Client: What are the target and the starting design, and how do they sit together?

Consultant: The target is a Nudix hydrolase domain-containing protein from Bacillales: MYHIRVRAGALIIENDAVLLVEFQDENGLHYNLPAGGVERGESLVEAVKREALEEAGVEVEVGPIAFVHEIAPHLQKNISLTSPHQVSIIFECKRINDSFQLCPTSADENQTGVKWIPLSHLSRIILYPNITQHIIEYANHRRPFNLIEEHTLSYE

The starting design is an 83-residue minibinder: GSSSVSPAEKEEIKLEYESSAKAFAKAKEALQKVAEKVDKLDDSADDDELDKLYNQYDKAYGDFKAQFMRLVRAKKALRAANQ

Predicted complex (target, then binder):
Amino acid sequence: MYHIRVRAGALIIENDAVLLVEFQDENGLHYNLPAGGVERGESLVEAVKREALEEAGVEVEVGPIAFVHEIAPHLQKNISLTSPHQVSIIFECKRINDSFQLCPTSADENQTGVKWIPLSHLSRIILYPNITQHIIEYANHRRPFNLIEEHTLSYE
Amino acid sequence: GSSSVSPAEKEEIKLEYESSAKAFAKAKEALQKVAEKVDKLDDSADDDELDKLYNQYDKAYGDFKAQFMRLVRAKKALRAANQ
């Protein structure tokens, strides 16, 4: 049976900054949206709420879909390998309570924090997927439902 | 900015690029292998087996992302050192 891994993620923008999960190794920092795979018995909305709490320590109200990000394995540069097929649904979310410490309940290995990164600084960080311009455009225009295909992104 | 690096520093940057490329290739292969295991599950596989493989997938995907970002950093450093 061919499986597509479905993931859900949270786009939280406040005061012209986006909430990102920070990872560090010996050689540098990188950032992701709070996100993860949909588990048995969960809807997409339930998964994004769980992931925001686990990875970013925030409770959220889930809004519209901001993006869909797809990794289509046959379109990746190495076509001799079947990379996993993934679809991530990224929802605009709002924090329910604003005064808490950003402290994840289940931090991943190498996670060093949860950070508000100003939109004006997004081009200065290493973000995966590299959707900086998509986030900025969404923040300015609130145009939902962009499909972002991994193979079209540049990491040069 | 342009980077001015010594010959020793250029060699270190090249070695890091080669090491990161190998680490990424391993992470990509590991992710592909667990994805293939998920694809081979029988329709009658129980929930615990599927949950276990998805957990393995999610861990492998986390490592894939980390090693990909390491390789991206190494490529940028190498490009800068060669300018």

All structures and binding changes here are computed, with each outcome reflecting how a model rates the variant's interface.

The binder's first helix lies against the target's N-terminus and the loop around P84. Along its second helix, Y54, Y57 and Y61 meet the target's R5, R7 and Q86, while F68, M69 and V72 cover the area around target Y128 and Y155. Salt bridges reach target R5, D25, R40 and E156. Each variant is compared with the parent sequence, the best design so far.

Client: What happens with E16S, V38H and Y54G together?

Consultant: The combination is predicted to be tolerated, with no real change, so the parent stays. In the first helix, S16 gives up a hydrogen bond to target N27, while H38 keeps valine's contacts with target H3. In the second, glycine removes the ring lying against target R5, but a backbone hydrogen bond to that arginine appears. Losses and gains may offset each other.

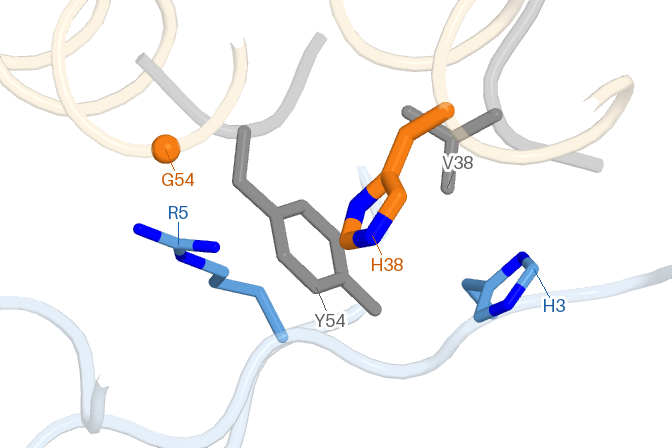
V38H and Y54G beside target H3 and R5, with old side chains gray, new ones orange and target residues blue. Throughout, dashed lines are the polar contacts of just the one model drawn; only those that persist from model to model count as bonds in the text.

Client: And A35Y?

Consultant: It is predicted to be advantageous and enters the parent sequence. Alanine in the first helix touches only target P84. Tyrosine keeps that contact, reaches target H3 and hydrogen-bonds to its backbone. A long aromatic side chain with a polar tip probably suits the space between these two target loops.

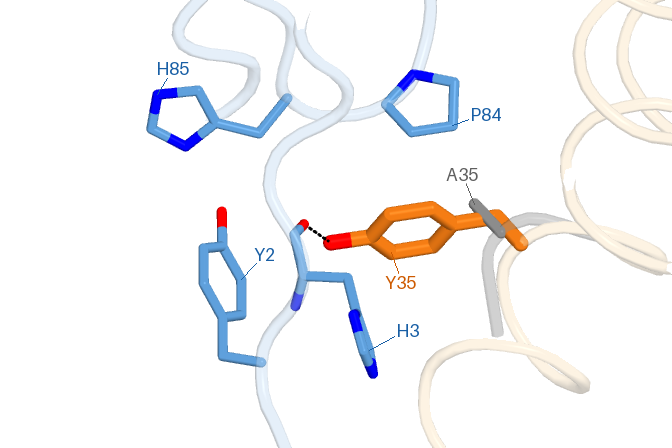
A35Y with target Y2, H3, P84 and H85.

Client: How about Y61L, A66T and R79S?

Consultant: The prediction is severely damaging, and the parent stands. All are second-helix positions. Y61 normally contacts target R7, S83 and Q86, hydrogen-bonding to the last; A66 grazes target H30; and R79 pairs with target E156. Leucine cannot make that hydrogen bond, nor serine that salt bridge, but the variant has no reliable placement and the blame cannot be divided.

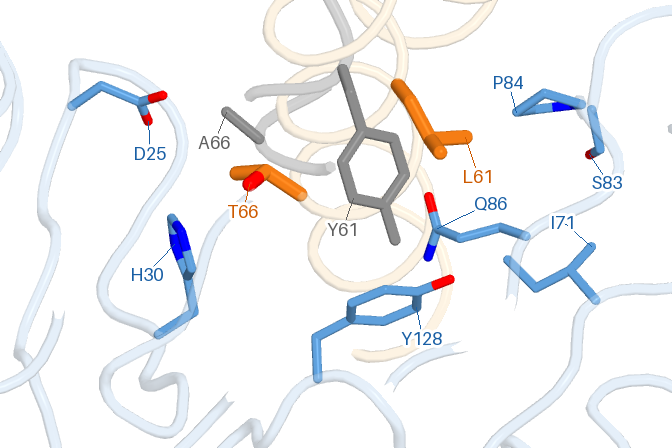
Y61L and A66T among target residues including H30, S83, Q86 and Y128.

Client: What does Y54N do?

Consultant: This substitution is predicted to be damaging and is dropped. The tyrosine rests against target R5 and now hydrogen-bonds to target H3. Asparagine bonds to R5 instead, while binder Y57 loses target Q86 and binder D39 loses its backbone link to target M1. Since glycine was tolerated here in another combination, those wider shifts may matter more than the missing ring.

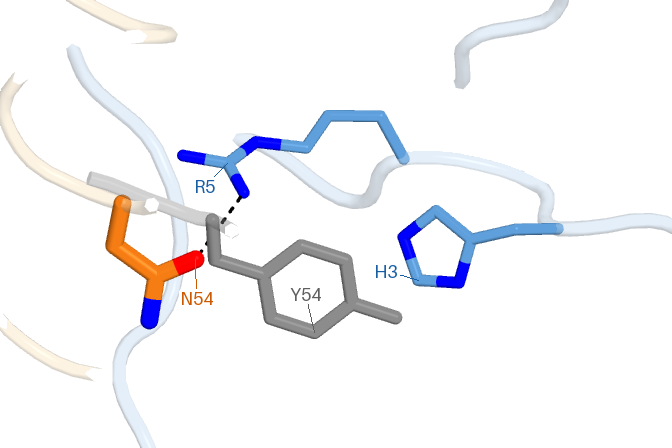
Y54N beside target H3 and R5.

Client: What about D47S?

Consultant: Predicted binding is essentially unchanged: the substitution is tolerated but not kept. Serine, early in the second helix, still touches target R40 without aspartate's salt bridge. That charge pair seems dispensable, perhaps because binder D51 also pairs with R40 in the starting design.

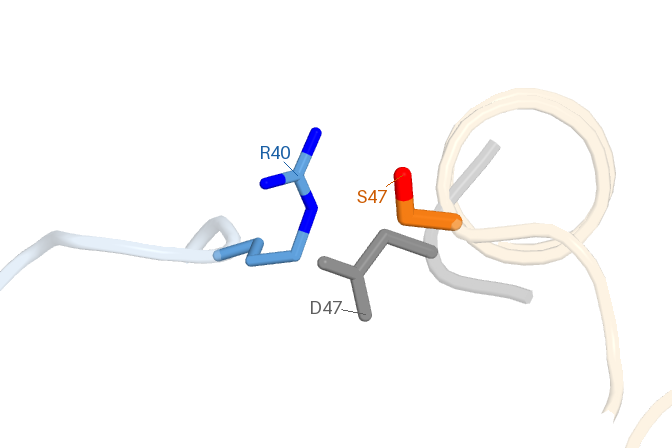
D47S next to target R40.

Client: Suppose L41F, Y61I and F68Y go in together?

Consultant: They are predicted to be heavily damaging, and none is retained. L41, in the binder's connecting loop, only brushes target M1, whereas F68 lies against target Y128 and Y155. Isoleucine at 61 lacks the ring and hydroxyl that serve target R7 and Q86. The model cannot place this variant with confidence. Replacing Y61 again makes it a suspect, though the other substitutions could contribute.

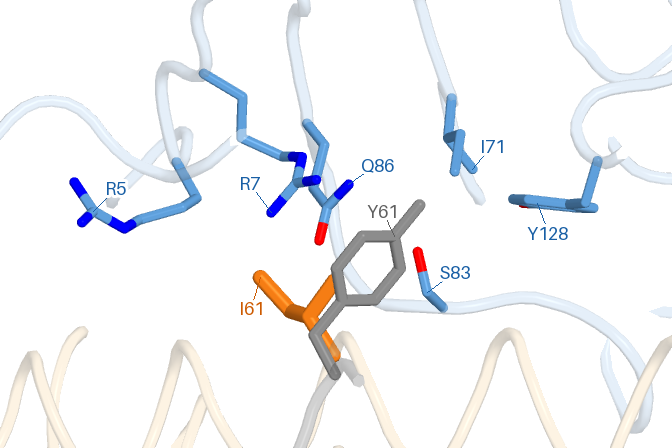
Y61I near target R7, S83, Q86 and Y128, with the variant laid onto the earlier design's pose.

Client: And D48E?

Consultant: It comes out as damaging in the prediction, so aspartate stays. Neither residue at this second-helix position holds a steady target contact. Far away, binder F24, K28 and L31 lose touch with target L81, S80 and S83, respectively. The local contacts do not explain why.

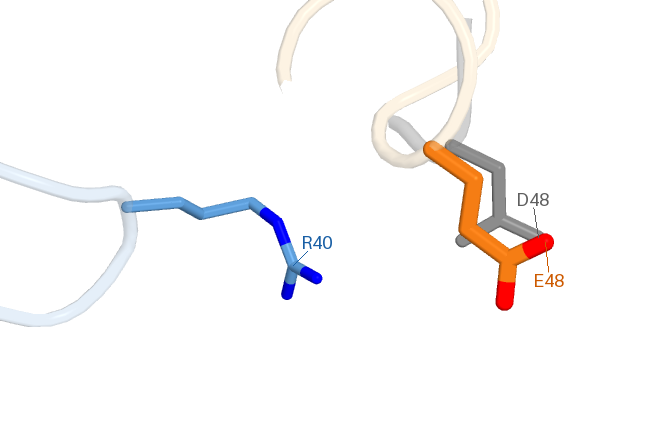
D48E near target R40.

Client: How does L31M fare?

Consultant: Methionine is predicted to be damaging and is left out. Leucine in the first helix fits against target S83 and P84; methionine keeps only P84. Binder F24, K28 and Y61 also lose contacts with that loop, suggesting that the more flexible side chain supports this patch less well.

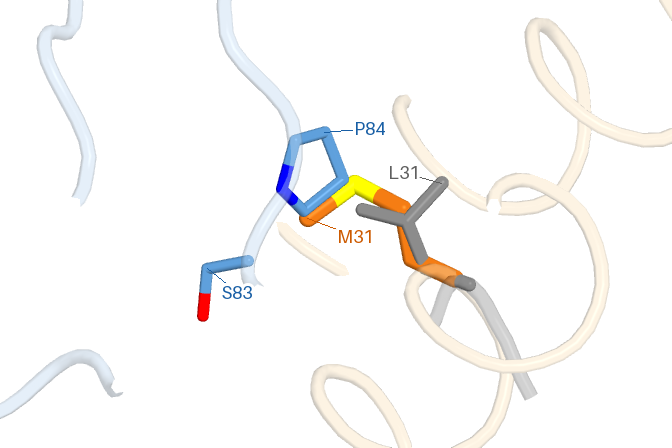
L31M against target S83 and P84.

Client: What about M69I?

Consultant: The model predicts it to be tolerated, with no advantage, so M69 remains. Isoleucine preserves the second helix's contacts with target H30, I126 and Y128 but misses Y155. Elsewhere, binder K28 gains a hydrogen bond to the backbone of target T82. A shorter hydrophobic side chain appears sufficient here.

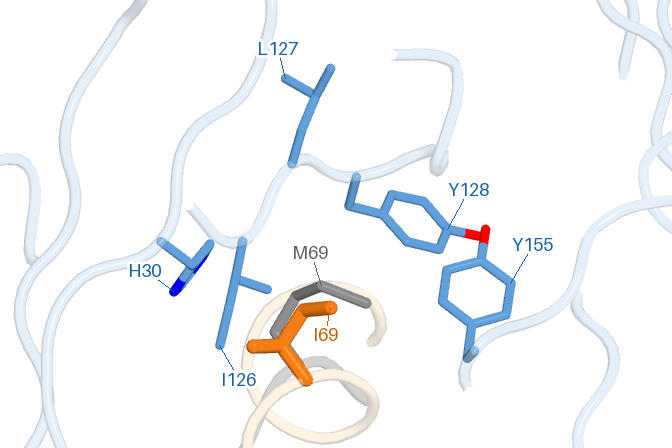
M69I among target H30, I126, L127, Y128 and Y155.

Client: What comes of V38I, D47G and Y54W?

Consultant: Together they are predicted to be advantageous, and all pass into the parent sequence. I38 stays against target H3, though without valine's backbone hydrogen bond. W54 trades tyrosine's hydrogen bond to H3 for close contact with it, while still covering target R5. G47 loses the salt bridge to target R40, and binder D48 forms one instead. Broader nonpolar coverage of H3 may help, but no substitution can be credited alone.

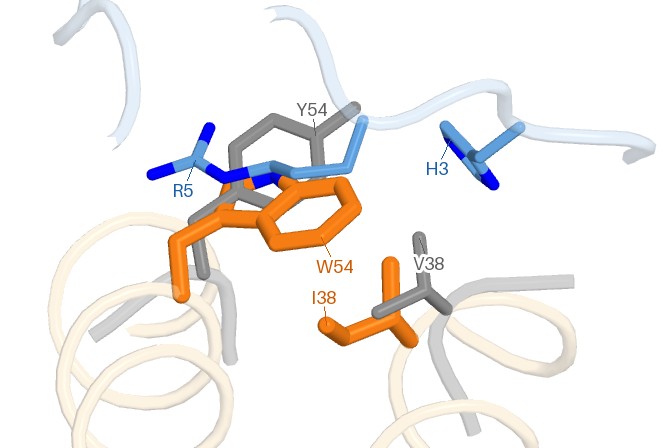
Y54W and V38I beside target H3 and R5.

Client: And Y61H by itself?

Consultant: That is predicted to be damaging, so tyrosine is retained. Histidine still touches target R7 and hydrogen-bonds to Q86, but loses the snug fit against S83 and Q86. Binder Y57 also loses its hydrogen bond to Q86. The position seems to need tyrosine's size as well as a polar group.

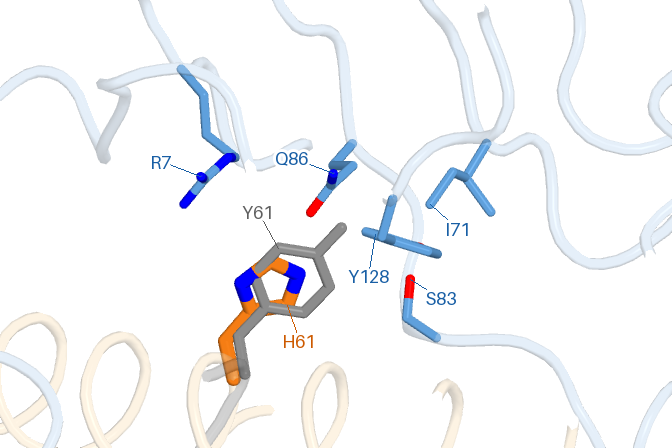
Y61H with target R7, I71, S83, Q86 and Y128.

Client: What does L31T do?

Consultant: A strongly damaging effect is predicted, and the parent is unchanged. Threonine touches target P84 but loses leucine's contact with S83. Methionine lost that too at a smaller cost, so contacts alone do not explain the size of the drop. Threonine is small, polar and less comfortable in helices, any of which could matter.

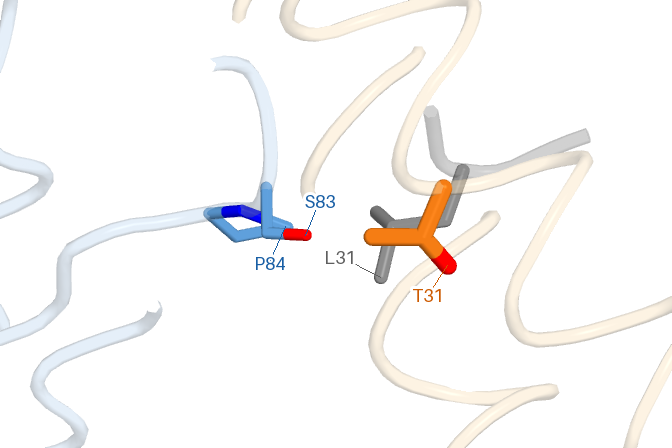
L31T against target S83 and P84.

Client: How about N55I?

Consultant: It is predicted to be tolerated, making little difference, and is not adopted. Neither side chain at this second-helix position steadily touches the target, so the added hydrophobic surface presumably finds no partner. Binder D39 gains a hydrogen bond to the backbone of target Y2, without evident benefit.

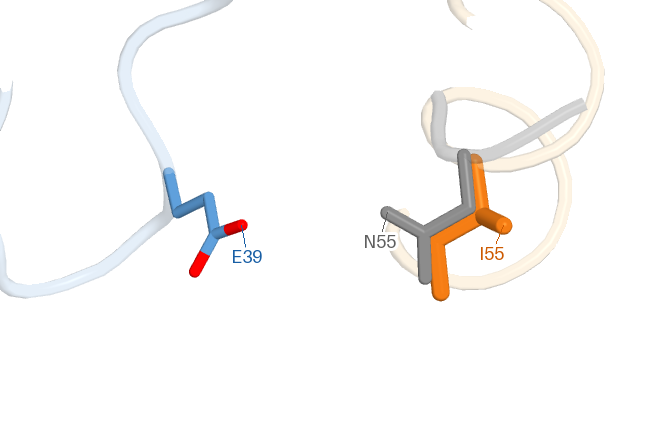
N55I near target E39.

Client: And F64V?

Consultant: Valine is tolerated, with predicted binding about level, and the parent keeps F64. The phenylalanine, midway along the second helix, leans on target T82 and S83; valine meets L81 instead. Binder Y61 gains target I71, and binder F68 gains target I79 and S80. This rearrangement may compensate for the lost ring.

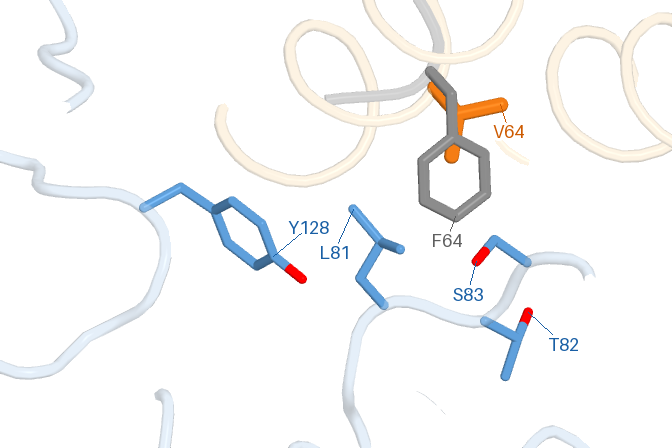
F64V with target L81, T82, S83 and Y128.

Client: What happens with Y57N?

Consultant: The predicted effect is damaging, so Y57 stays. From the second helix, tyrosine spans target R5, P84 and Q86 and hydrogen-bonds to Q86. Asparagine merely skims R5. Although it can form hydrogen bonds, it is probably too short to bridge these residues.

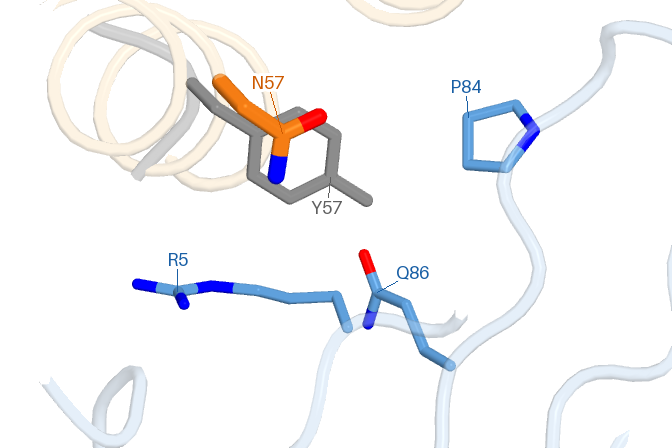
Y57N with target R5, P84 and Q86.

Client: What about Y35H, Y57D and F64M together?

Consultant: This set is predicted to be very damaging and is discarded. It replaces the tyrosine linking target H3 and P84, the tyrosine spanning target R5, P84 and Q86, and the ring beside target T82 and S83. No dependable binding arrangement emerges. The asparagine result makes shortening residue 57 a plausible cause, but its share is unknown.

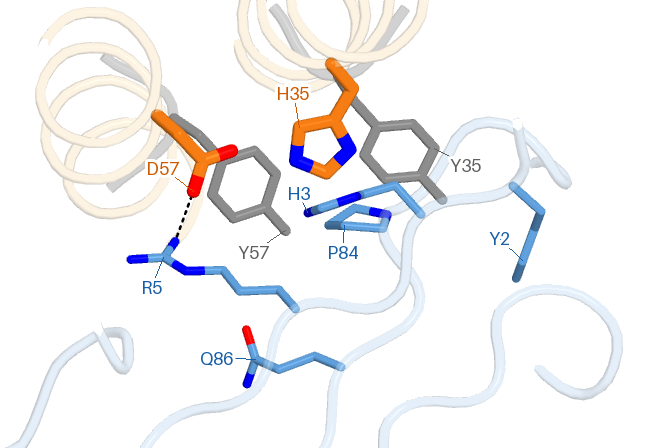
Y35H and Y57D near target Y2, H3, R5, P84 and Q86.

Client: How does L31W do?

Consultant: Tryptophan is predicted to be advantageous and joins the parent sequence. It keeps leucine's contact with target P84 and loses S83, but binder K28 now touches and hydrogen-bonds to S83, and binder Q32 meets target T82. Binder E16 loses its bond to target N27. Unlike methionine or threonine, the broad, rigid ring may seat the first helix so that its neighbors engage the loop.

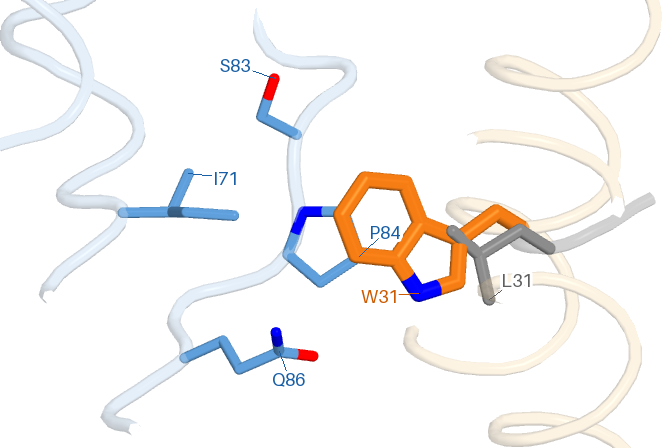
L31W with target I71, S83, P84 and Q86.

Client: And W31L, K59I and K65R?

Consultant: These are predicted to be sharply damaging, and the parent is kept. Leucine still touches target P84, but the K28 and Q32 contacts gained with tryptophan disappear. Binder position 59 has no steady contact either way. In the second helix, R65 stays beside target Y128 and the like-charged R7, yet loses lysine's contact and hydrogen bond with target N32. Undoing L31W probably costs something, and arginine may add to it.

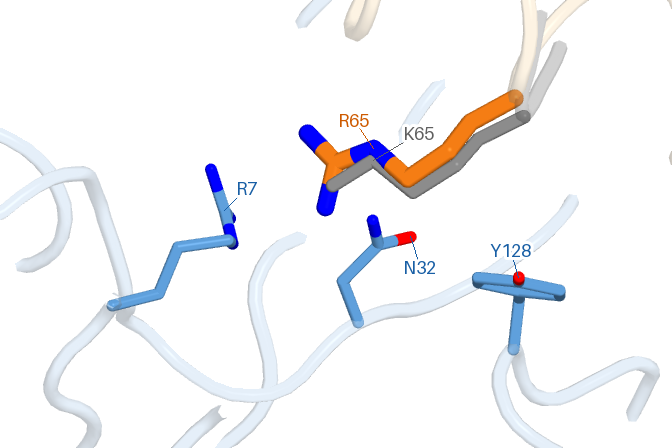
K65R with target R7, N32 and Y128.

Client: Which design is best overall?

Consultant: The one carrying L31W, A35Y, V38I, D47G and Y54W: GSSSVSPAEKEEIKLEYESSAKAFAKAKEAWQKVYEKIDKLDDSADGDELDKLWNQYDKAYGDFKAQFMRLVRAKKALRAANQ

Its interface is modelled with confidence, and it is predicted to bind far better than the starting design.

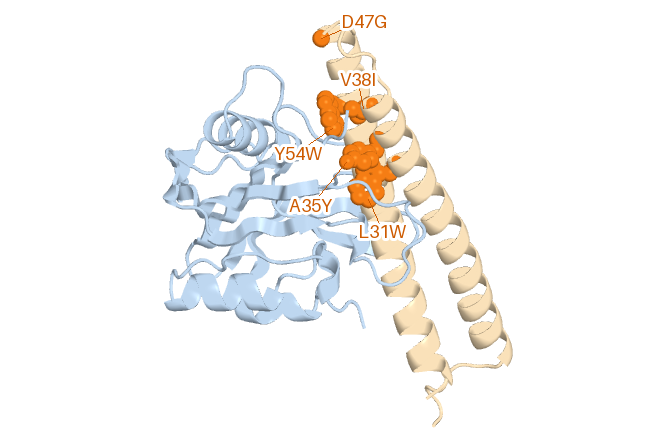
The final complex, with the target pale blue, the binder pale orange and side chains that differ from the start as orange spheres.

Client: So what does this target want from a binder?

Consultant: The predictions favor large aromatic side chains around the target's N-terminal residues and its P84 loop. That means tryptophan at binder position 31 against P84, tyrosine at 35 linking P84 to H3, and tyrosines at 57 and 61 lying along R5 and R7 while hydrogen-bonding to Q86. W54 and I38 suit target H3, though their support comes only from a combined variant.

The favored design also keeps hydrophobic F68, M69 and V72 around target Y128 and Y155, acidic residues facing target R5 and R40, and arginines facing target D25 and E156. Most of these are not tested singly. Binder positions 47, 55, 64 and 69 accept the single substitutions tried.

The predictions argue against shrinking Y57 or Y61, and against methionine or especially threonine at 31, asparagine at 54 and glutamate at 48. Short polar side chains are poor replacements where this target is best served by a ring's reach and surface.